Side-chain replacements in a minibinder against a sigma factor

The target is a sigma-70 family RNA polymerase sigma factor from Nitrospirota, one of the proteins that direct bacterial RNA polymerase to promoters. Its site is mostly helical and mixes nonpolar side chains with charged ones.

Target sequence: MNSLATTYTESIGESRWAGQTQPPSTASVRSKEDQQLTARLLQGDDIAFGELVSTHHGALIRMAMGYVADREVAEEVVQDTWLAVIESLNSYEGRSSLRTWIFGILIHKAKDRGMREKRHTTFSAFESFDDDNEEAVDPSRFHQSGEWAGHWALPPQPWDDQTPEKLLASHQVVNAMQKAIDELPPILKDVLILRDVEGVDSQEVCTLLKITETNLYVRLHRARERVRVAVEQFLTDGRNEKDEPT

Starting binder, 69 residues: MSLKEELASMSEEELKFFAVFLVIKYGPGAFSDDIDTEEDAKEKAEKLGLPLEIAPSIYNIVMSEKEAQ

The predicted pose of the binder on its target:
Amino acid sequence: MNSLATTYTESIGESRWAGQTQPPSTASVRSKEDQQLTARLLQGDDIAFGELVSTHHGALIRMAMGYVADREVAEEVVQDTWLAVIESLNSYEGRSSLRTWIFGILIHKAKDRGMREKRHTTFSAFESFDDDNEEAVDPSRFHQSGEWAGHWALPPQPWDDQTPEKLLASHQVVNAMQKAIDELPPILKDVLILRDVEGVDSQEVCTLLKITETNLYVRLHRARERVRVAVEQFLTDGRNEKDEPT
Amino acid sequence: MSLKEELASMSEEELKFFAVFLVIKYGPGAFSDDIDTEEDAKEKAEKLGLPLEIAPSIYNIVMSEKEAQ
Repeated sequence: MNSLATTYTESIGESRWAGQTQPPSTASVRSKEDQQLTARLLQGDDIAFGELVSTHHGALIRMAMGYVADREVAEEVVQDTWLAVIESLNSYEGRSSLRTWIFGILIHKAKDRGMREKRHTTFSAFESFDDDNEEAVDPSRFHQSGEWAGHWALPPQPWDDQTPEKLLASHQVVNAMQKAIDELPPILKDVLILRDVEGVDSQEVCTLLKITETNLYVRLHRARERVRVAVEQFLTDGRNEKDEPT
Repeated sequence: MSLKEELASMSEEELKFFAVFLVIKYGPGAFSDDIDTEEDAKEKAEKLGLPLEIAPSIYNIVMSEKEAQ
């Protein structure tokens, strides 16, 4: 591969913007935006930091929750991540995109915190929760609510026949997506969030997670399929039957 | 509530999740086939009455799906 390829390795962090040391690249728009954002951050620009947080904070929380069960703990991990970003930004060398570097810090902290949290919880309870959340988590509710078409205010419709406009008329799709993604195991959640939600380049995802491209594509396929199935089942079956509190 | 009103009430994060769903639900067919550039994704979003700020996410996921094939 030409050294001019789509690498996100940038000279952003050295003397911190000596343009002559920047390697030639295919110069994606994203790479130039990283340079501008990083320069503003190094100068203490609070607006630039707010933009960075606004862009990534939600995804950081969702990934951290794959490693820790308690949302408040995930928020602590993400706060620690932002602190580490601020403290280490002048060491950022631009070898990867800024986004990839931030998610690398998060993953390290979330894994470490998750291991400490496991020592304070029972393993069997956590393992049973995963089995209960798998396809059979609500077998009785699924069986009871199967074929109950017409219990909604609107009849359920096959997903293959619906247009995006009909689906979007209901925040149910977004809520089902969020829930399905949140319930993915970390192996699958990480690749989906990094690649599809955050737009981290495939090669950088592989570097970050220490996996091959073949493994990345297998995981993405599985993650997308599980999310698709979960959302379709949620919207077709009785999630709207008010089995949750009304 | 119309599609536009629903989308206007969504946060940026919610729109990203919606974009993921659109592509994984409809992507293997005509939805993705005519998206080769970010401008194509903008045209698709406009045609569907979606806010243009969703287009970068649609484009990214479409490219990600094509890479996996």

The binder meets the site mainly through helices 2 and 5. All structures and binding changes described here are a computer model's predictions rather than experimental observations. Each variant is built on and compared with the working design, the best one so far. Replaced residues belong to the binder, and their contact partners to the target.

Q: Lys16 in helix 2 rests against target Val197. What does K16E do?

A: It is predicted to be strongly deleterious, and the model cannot place the binder reliably. The reversed charge may be repelled by target Asp196 and Glu198, which flank Val197.

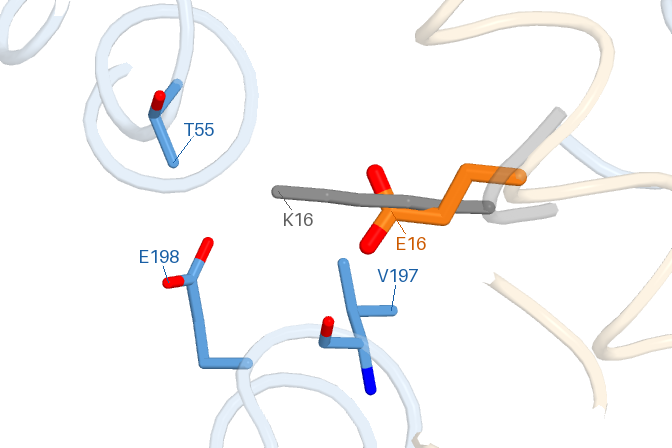
K16E, with the old side chain in gray, the new one in orange, and target Thr55, Val197 and Glu198 in blue. Here and below, any dashes link polar atoms that lie close in one sampled model; a bond that most other predictions lack is treated as absent in the text.

Q: Phe21 in helix 2 sits against target Val173, Met177 and Val231. How does F21Y fare?

A: It is predicted to boost binding and joins the working design. Tyr21 keeps those contacts, reaches Leu235 and hydrogen-bonds to Glu232. The ring likely preserves the nonpolar fit while the hydroxyl finds a polar partner at its edge.

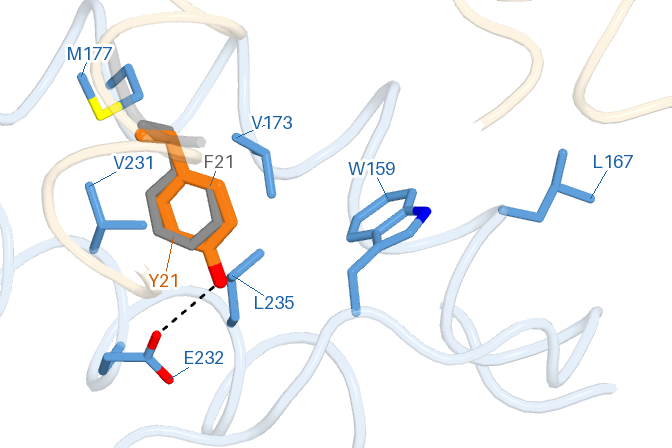
F21Y among target Val173, Met177, Val231, Glu232 and Leu235.

Q: Phe17 in helix 2 contacts target Arg62, Gln178 and Ile181, while Ser64 in helix 5 touches Arg195 and hydrogen-bonds to Arg224. What follows from F17K+S64K?

A: The predicted effect is strongly negative, with no dependable bound arrangement. Both lysines would bring positive charge toward arginines, so either could be responsible.

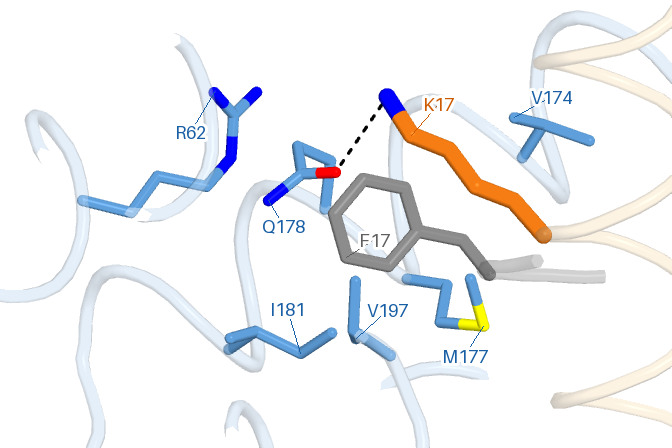
F17K beside target Arg62, Gln178 and Ile181.

Q: Glu14 in helix 2 lies against target Val174. What happens with E14L?

A: It is predicted to diminish binding sharply, and the binder's placement becomes uncertain. Leucine would seem to suit a valine neighbor, so the contact does not explain this.

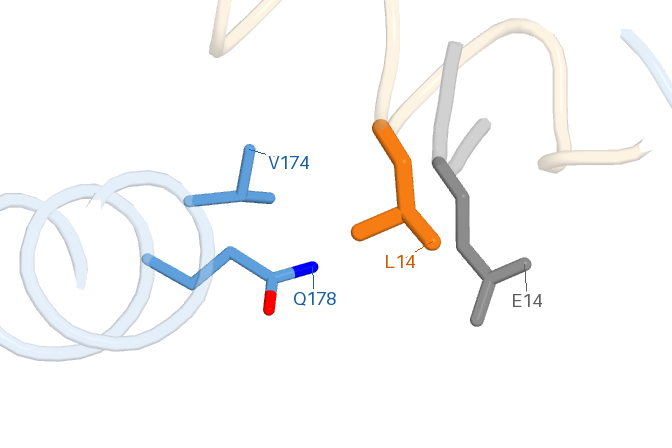
E14L near target Val174 and Gln178.

Q: Glu67 in helix 5 forms a salt bridge with target Arg195, hydrogen-bonds to Ser202 and leans on Tyr217. What is the effect of E67K?

A: The replacement is predicted to be highly deleterious. Lys67 only grazes Tyr217, and binder Ser64 loses its packing against Arg195. Lysine cannot pair with arginine, which probably loosens this end of the helix.

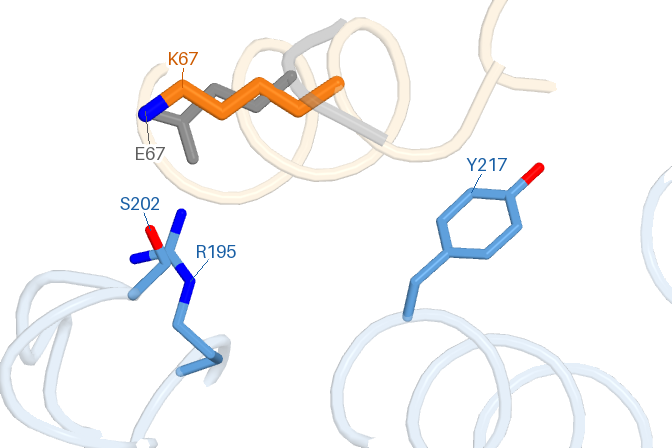
E67K with target Arg195, Ser202 and Tyr217.

Q: Glu14 touches target Val174, Leu48 in helix 4 touches Trp159, and Glu67 pairs with Arg195. How does E14D+L48Y+E67K compare?

A: Its predicted effect is strongly negative. Asp14 keeps Val174 and hydrogen-bonds to Gln178, Tyr48 shifts to Pro156, and binder Glu65 gains a salt bridge with Arg224, but Lys67 has no stable partner. E67K could account for the loss, as it does alone; the other replacements cannot be judged separately.

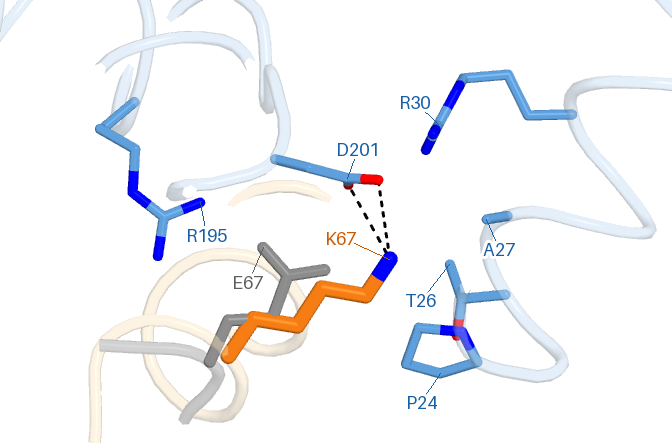
E67K near target Arg30, Arg195 and Asp201, with the old binder overlaid on the new pose.

Q: In helix 2, Phe18 contacts target Trp159, Ser170, Val173 and Val174, and Lys25 forms a salt bridge with Glu232. What does F18M+K25Y do?

A: The pair is predicted to diminish binding greatly, and no trustworthy complex emerges. Losing the ring's broad packing, the charge pair, or both may be the cause.

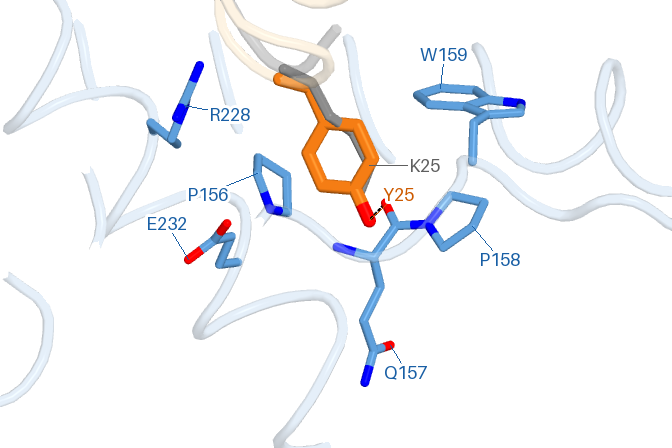
K25Y near target Trp159, Arg228 and Glu232.

Q: Leu3 in helix 1 touches target Leu167, Phe17 lies against Arg62, Gln178 and Ile181, and Glu67 pairs with Arg195. What about L3F+F17K+E67K?

A: This variant is predicted to be severely deleterious, leaving the bound position unresolved. E67K is already costly alone and Lys17 may repel Arg62, so little can be learned about Phe3.

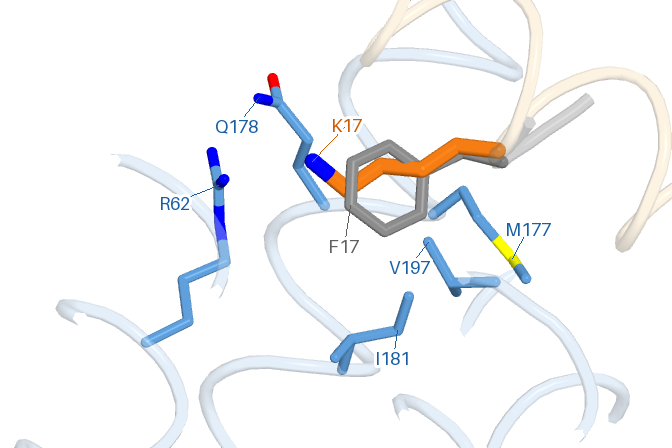
F17K with target Arg62, Gln178, Ile181 and Val197.

Q: Tyr26 in helix 2 contacts target Pro158, and Ser64 meets Arg195 and Arg224. How does Y26M+S64Q fare?

A: The predicted effect is large and negative. Met26 touches Trp152, and Gln64 hydrogen-bonds to Asp196, Arg224 and the Arg195 backbone, but binder Glu67 loses its packing on Tyr217. The longer glutamine may displace helix 5, or the lost ring may matter; the contacts do not settle it.

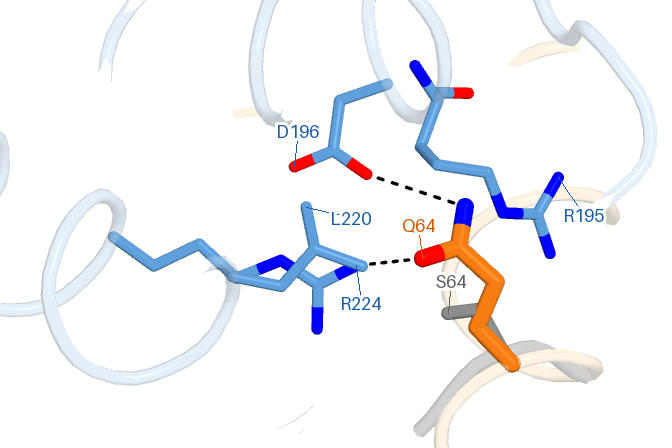
S64Q near target Arg195, Asp196 and Arg224, with the old binder overlaid on the new pose.

Q: Glu12 in helix 2 has no lasting target contact, whereas Ser64 engages Arg195 and Arg224. What follows from E12Q+S64R?

A: It is predicted to diminish binding steeply. Gln12 remains unengaged. Arg64 gains a salt bridge with Asp201 and a hydrogen bond to the Gly199 backbone, but sits close to Arg30, Arg99 and Arg195. Binder Asn60 loses its hydrogen bonds to Arg195, and binder Glu6 its bond to His171. Bulk and repulsion plausibly outweigh the gains.

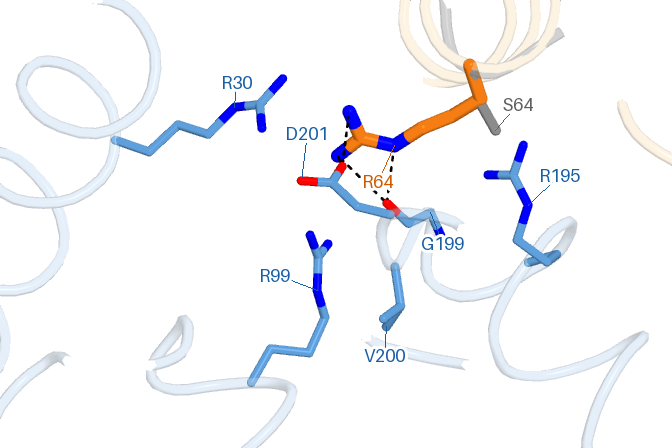
S64R among target Arg30, Arg99, Arg195 and Asp201, with the old binder overlaid on the new pose.

Q: Tyr21 covers the patch around target Met177, Ile24 in helix 2 touches Arg224 and Arg228, and Ile61 in helix 5 touches Asp196. What does Y21D+I24V+I61V do?

A: It is predicted to be strongly deleterious, and the model finds no convincing fit. All three side chains shrink, and a charge in the nonpolar patch is a likely contributor.

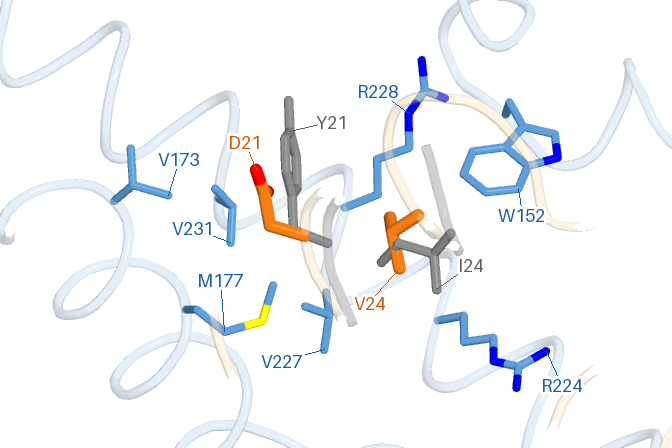
Y21D+I24V near target Val173, Met177, Arg224, Arg228 and Val231.

Q: Tyr21 contacts target Val173, Met177, Val231, Glu232 and Leu235, and Ser64 adjoins Arg195 and Arg224. How does Y21N+S64K compare?

A: The predicted effect is heavily negative, with no reliable placement. Asparagine is probably too small and polar to stand in for the ring, and lysine may repel the arginines, though neither is tested alone.

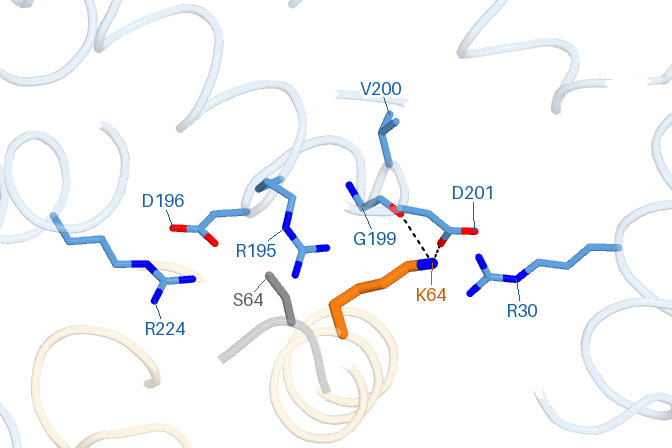
S64K beside target Arg195, Asp196 and Arg224.

Q: Phe17 lies against target Arg62, Gln178 and Ile181, and Ile24 against Arg224 and Arg228. What happens with F17Y+I24L?

A: The pair is predicted to be beneficial, and both replacements enter the working design. Tyr17 keeps the ring's contacts, adds Val197 and hydrogen-bonds to Arg62, while Leu24 meets Arg224 and Val227. The gain may come from the hydroxyl, the reshaped packing, or both.

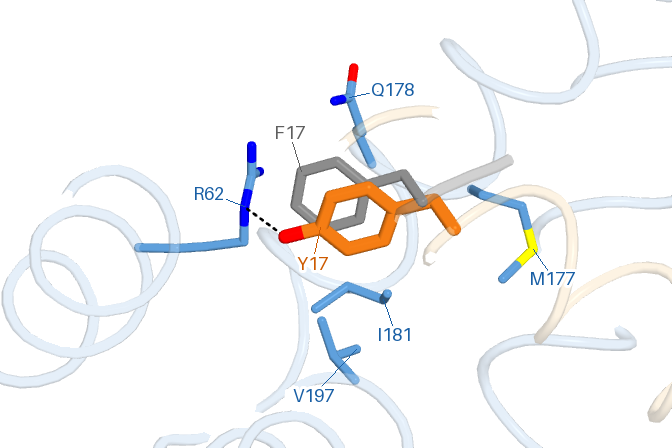
F17Y with target Arg62, Gln178, Ile181 and Val197.

Q: Leu3 now touches target Trp159, Glu67 engages Arg195, Ser202 and Tyr217, and Ala68 in helix 5 also meets Tyr217. What is the effect of L3M+E67D+A68L?

A: It is predicted to diminish binding, so the working design stands. Met3 moves to Leu167 and Leu68 retains Tyr217, but Asp67 makes no persistent contact. Aspartate keeps the charge yet seems too short to reach glutamate's partners.

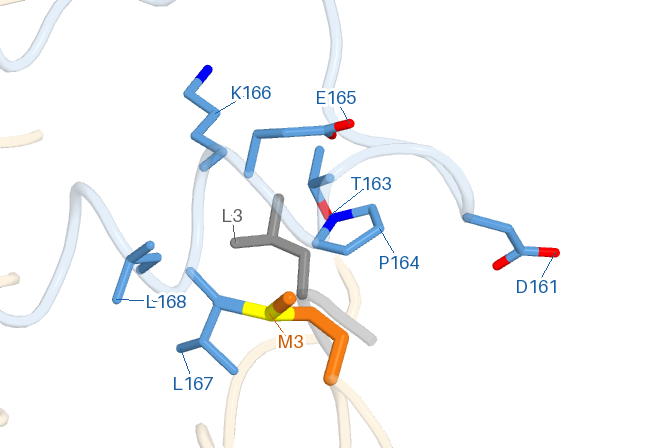
L3M near target Pro164, Leu167 and Leu168.

Q: Ser9 in helix 1 has no regular partner, Met10 in the following loop touches target Ser170 and Val174, and Val20 in helix 2 touches Met177 and Asp196. How does S9Q+M10L+V20L fare?

A: The predicted effect is positive, and all three are carried forward. Gln9 stays free, Leu10 meets His171 and Val174, and Leu20 adds Leu192 to valine's contacts. Binder Glu6 also gains packing against Leu168 and Ser170, and binder Leu48 against Trp159. Better filling near Leu192 is a plausible reason, though not an isolated one.

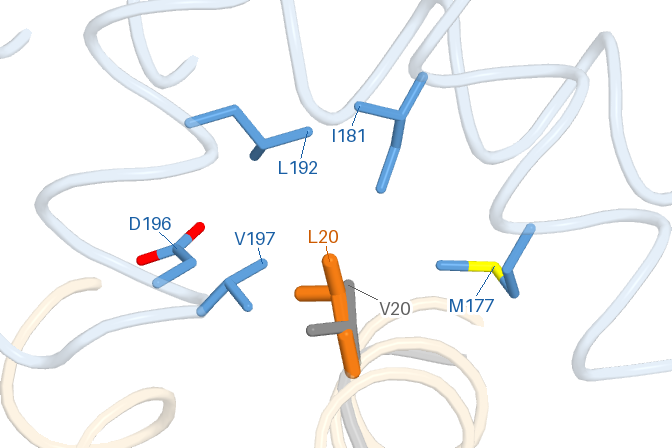
V20L among target Met177, Leu192 and Asp196.

Q: Leu20 contacts target Met177, Leu192 and Asp196, and Leu22 in helix 2 contacts Trp159. What does L20E+L22V do?

A: It is predicted to be highly deleterious. Val22 still touches Trp159, but Glu20 loses Leu192 and sits near the like charge of Asp196. On the binder, Lys25 loses its salt bridge and Ser64 its contacts with Arg195 and Asp196, although Glu65 pairs with Arg224. An acid in this partly nonpolar, acidic spot is the likelier cause.

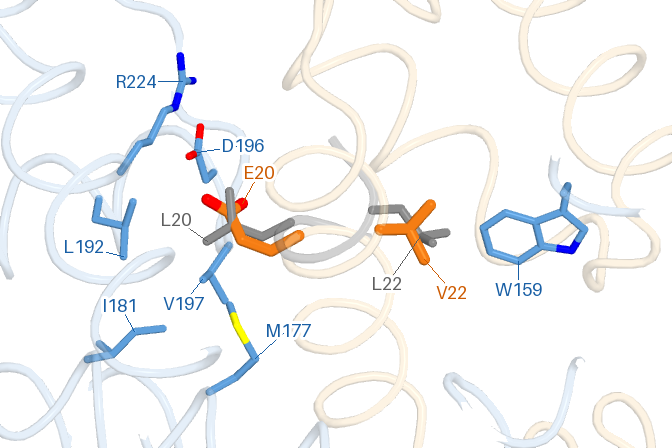
L20E+L22V with target Trp159, Met177, Leu192 and Asp196.

The best design overall carries S9Q+M10L+F17Y+V20L+F21Y+I24L, which together are predicted to boost binding greatly over the start.

Final sequence: MSLKEELAQLSEEELKYFALYLVLKYGPGAFSDDIDTEEDAKEKAEKLGLPLEIAPSIYNIVMSEKEAQ

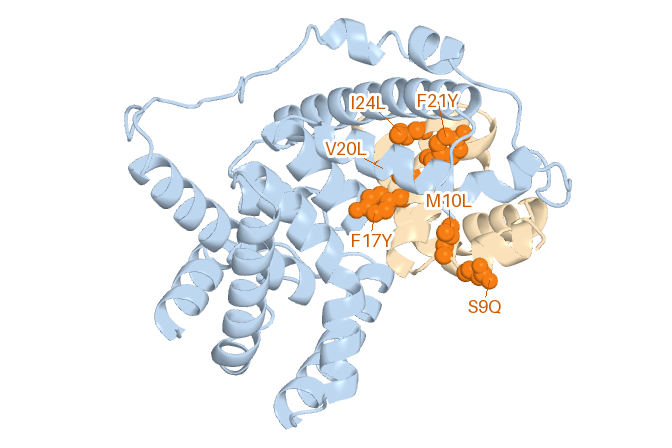
The final complex, with the target in pale blue, the binder in pale orange and the replaced side chains as orange spheres.

Along binder helix 2, the predictions favor aromatic rings at 17, 18 and 21 and leucines at 20 and 24, covering the surface around target Val173, Met177, Ile181, Leu192 and Val227. Tyrosine suits 17 and 21, where polar groups border nonpolar ones, although Tyr21's hydrogen bond to Glu232 is absent from the final model. They also favor keeping binder Glu14, Lys16 and probably Lys25 and, on helix 5, a small polar residue at 64 and a glutamate at 67 that reaches target Arg195.

The predictions disfavor acids at binder positions 16, 20 and 21, positive charge at 17, 64 and 67, and loss of the interface rings, though much of that evidence comes from combined replacements. New hydrogen bonds or salt bridges are not expected to be enough when they come at the cost of established contacts.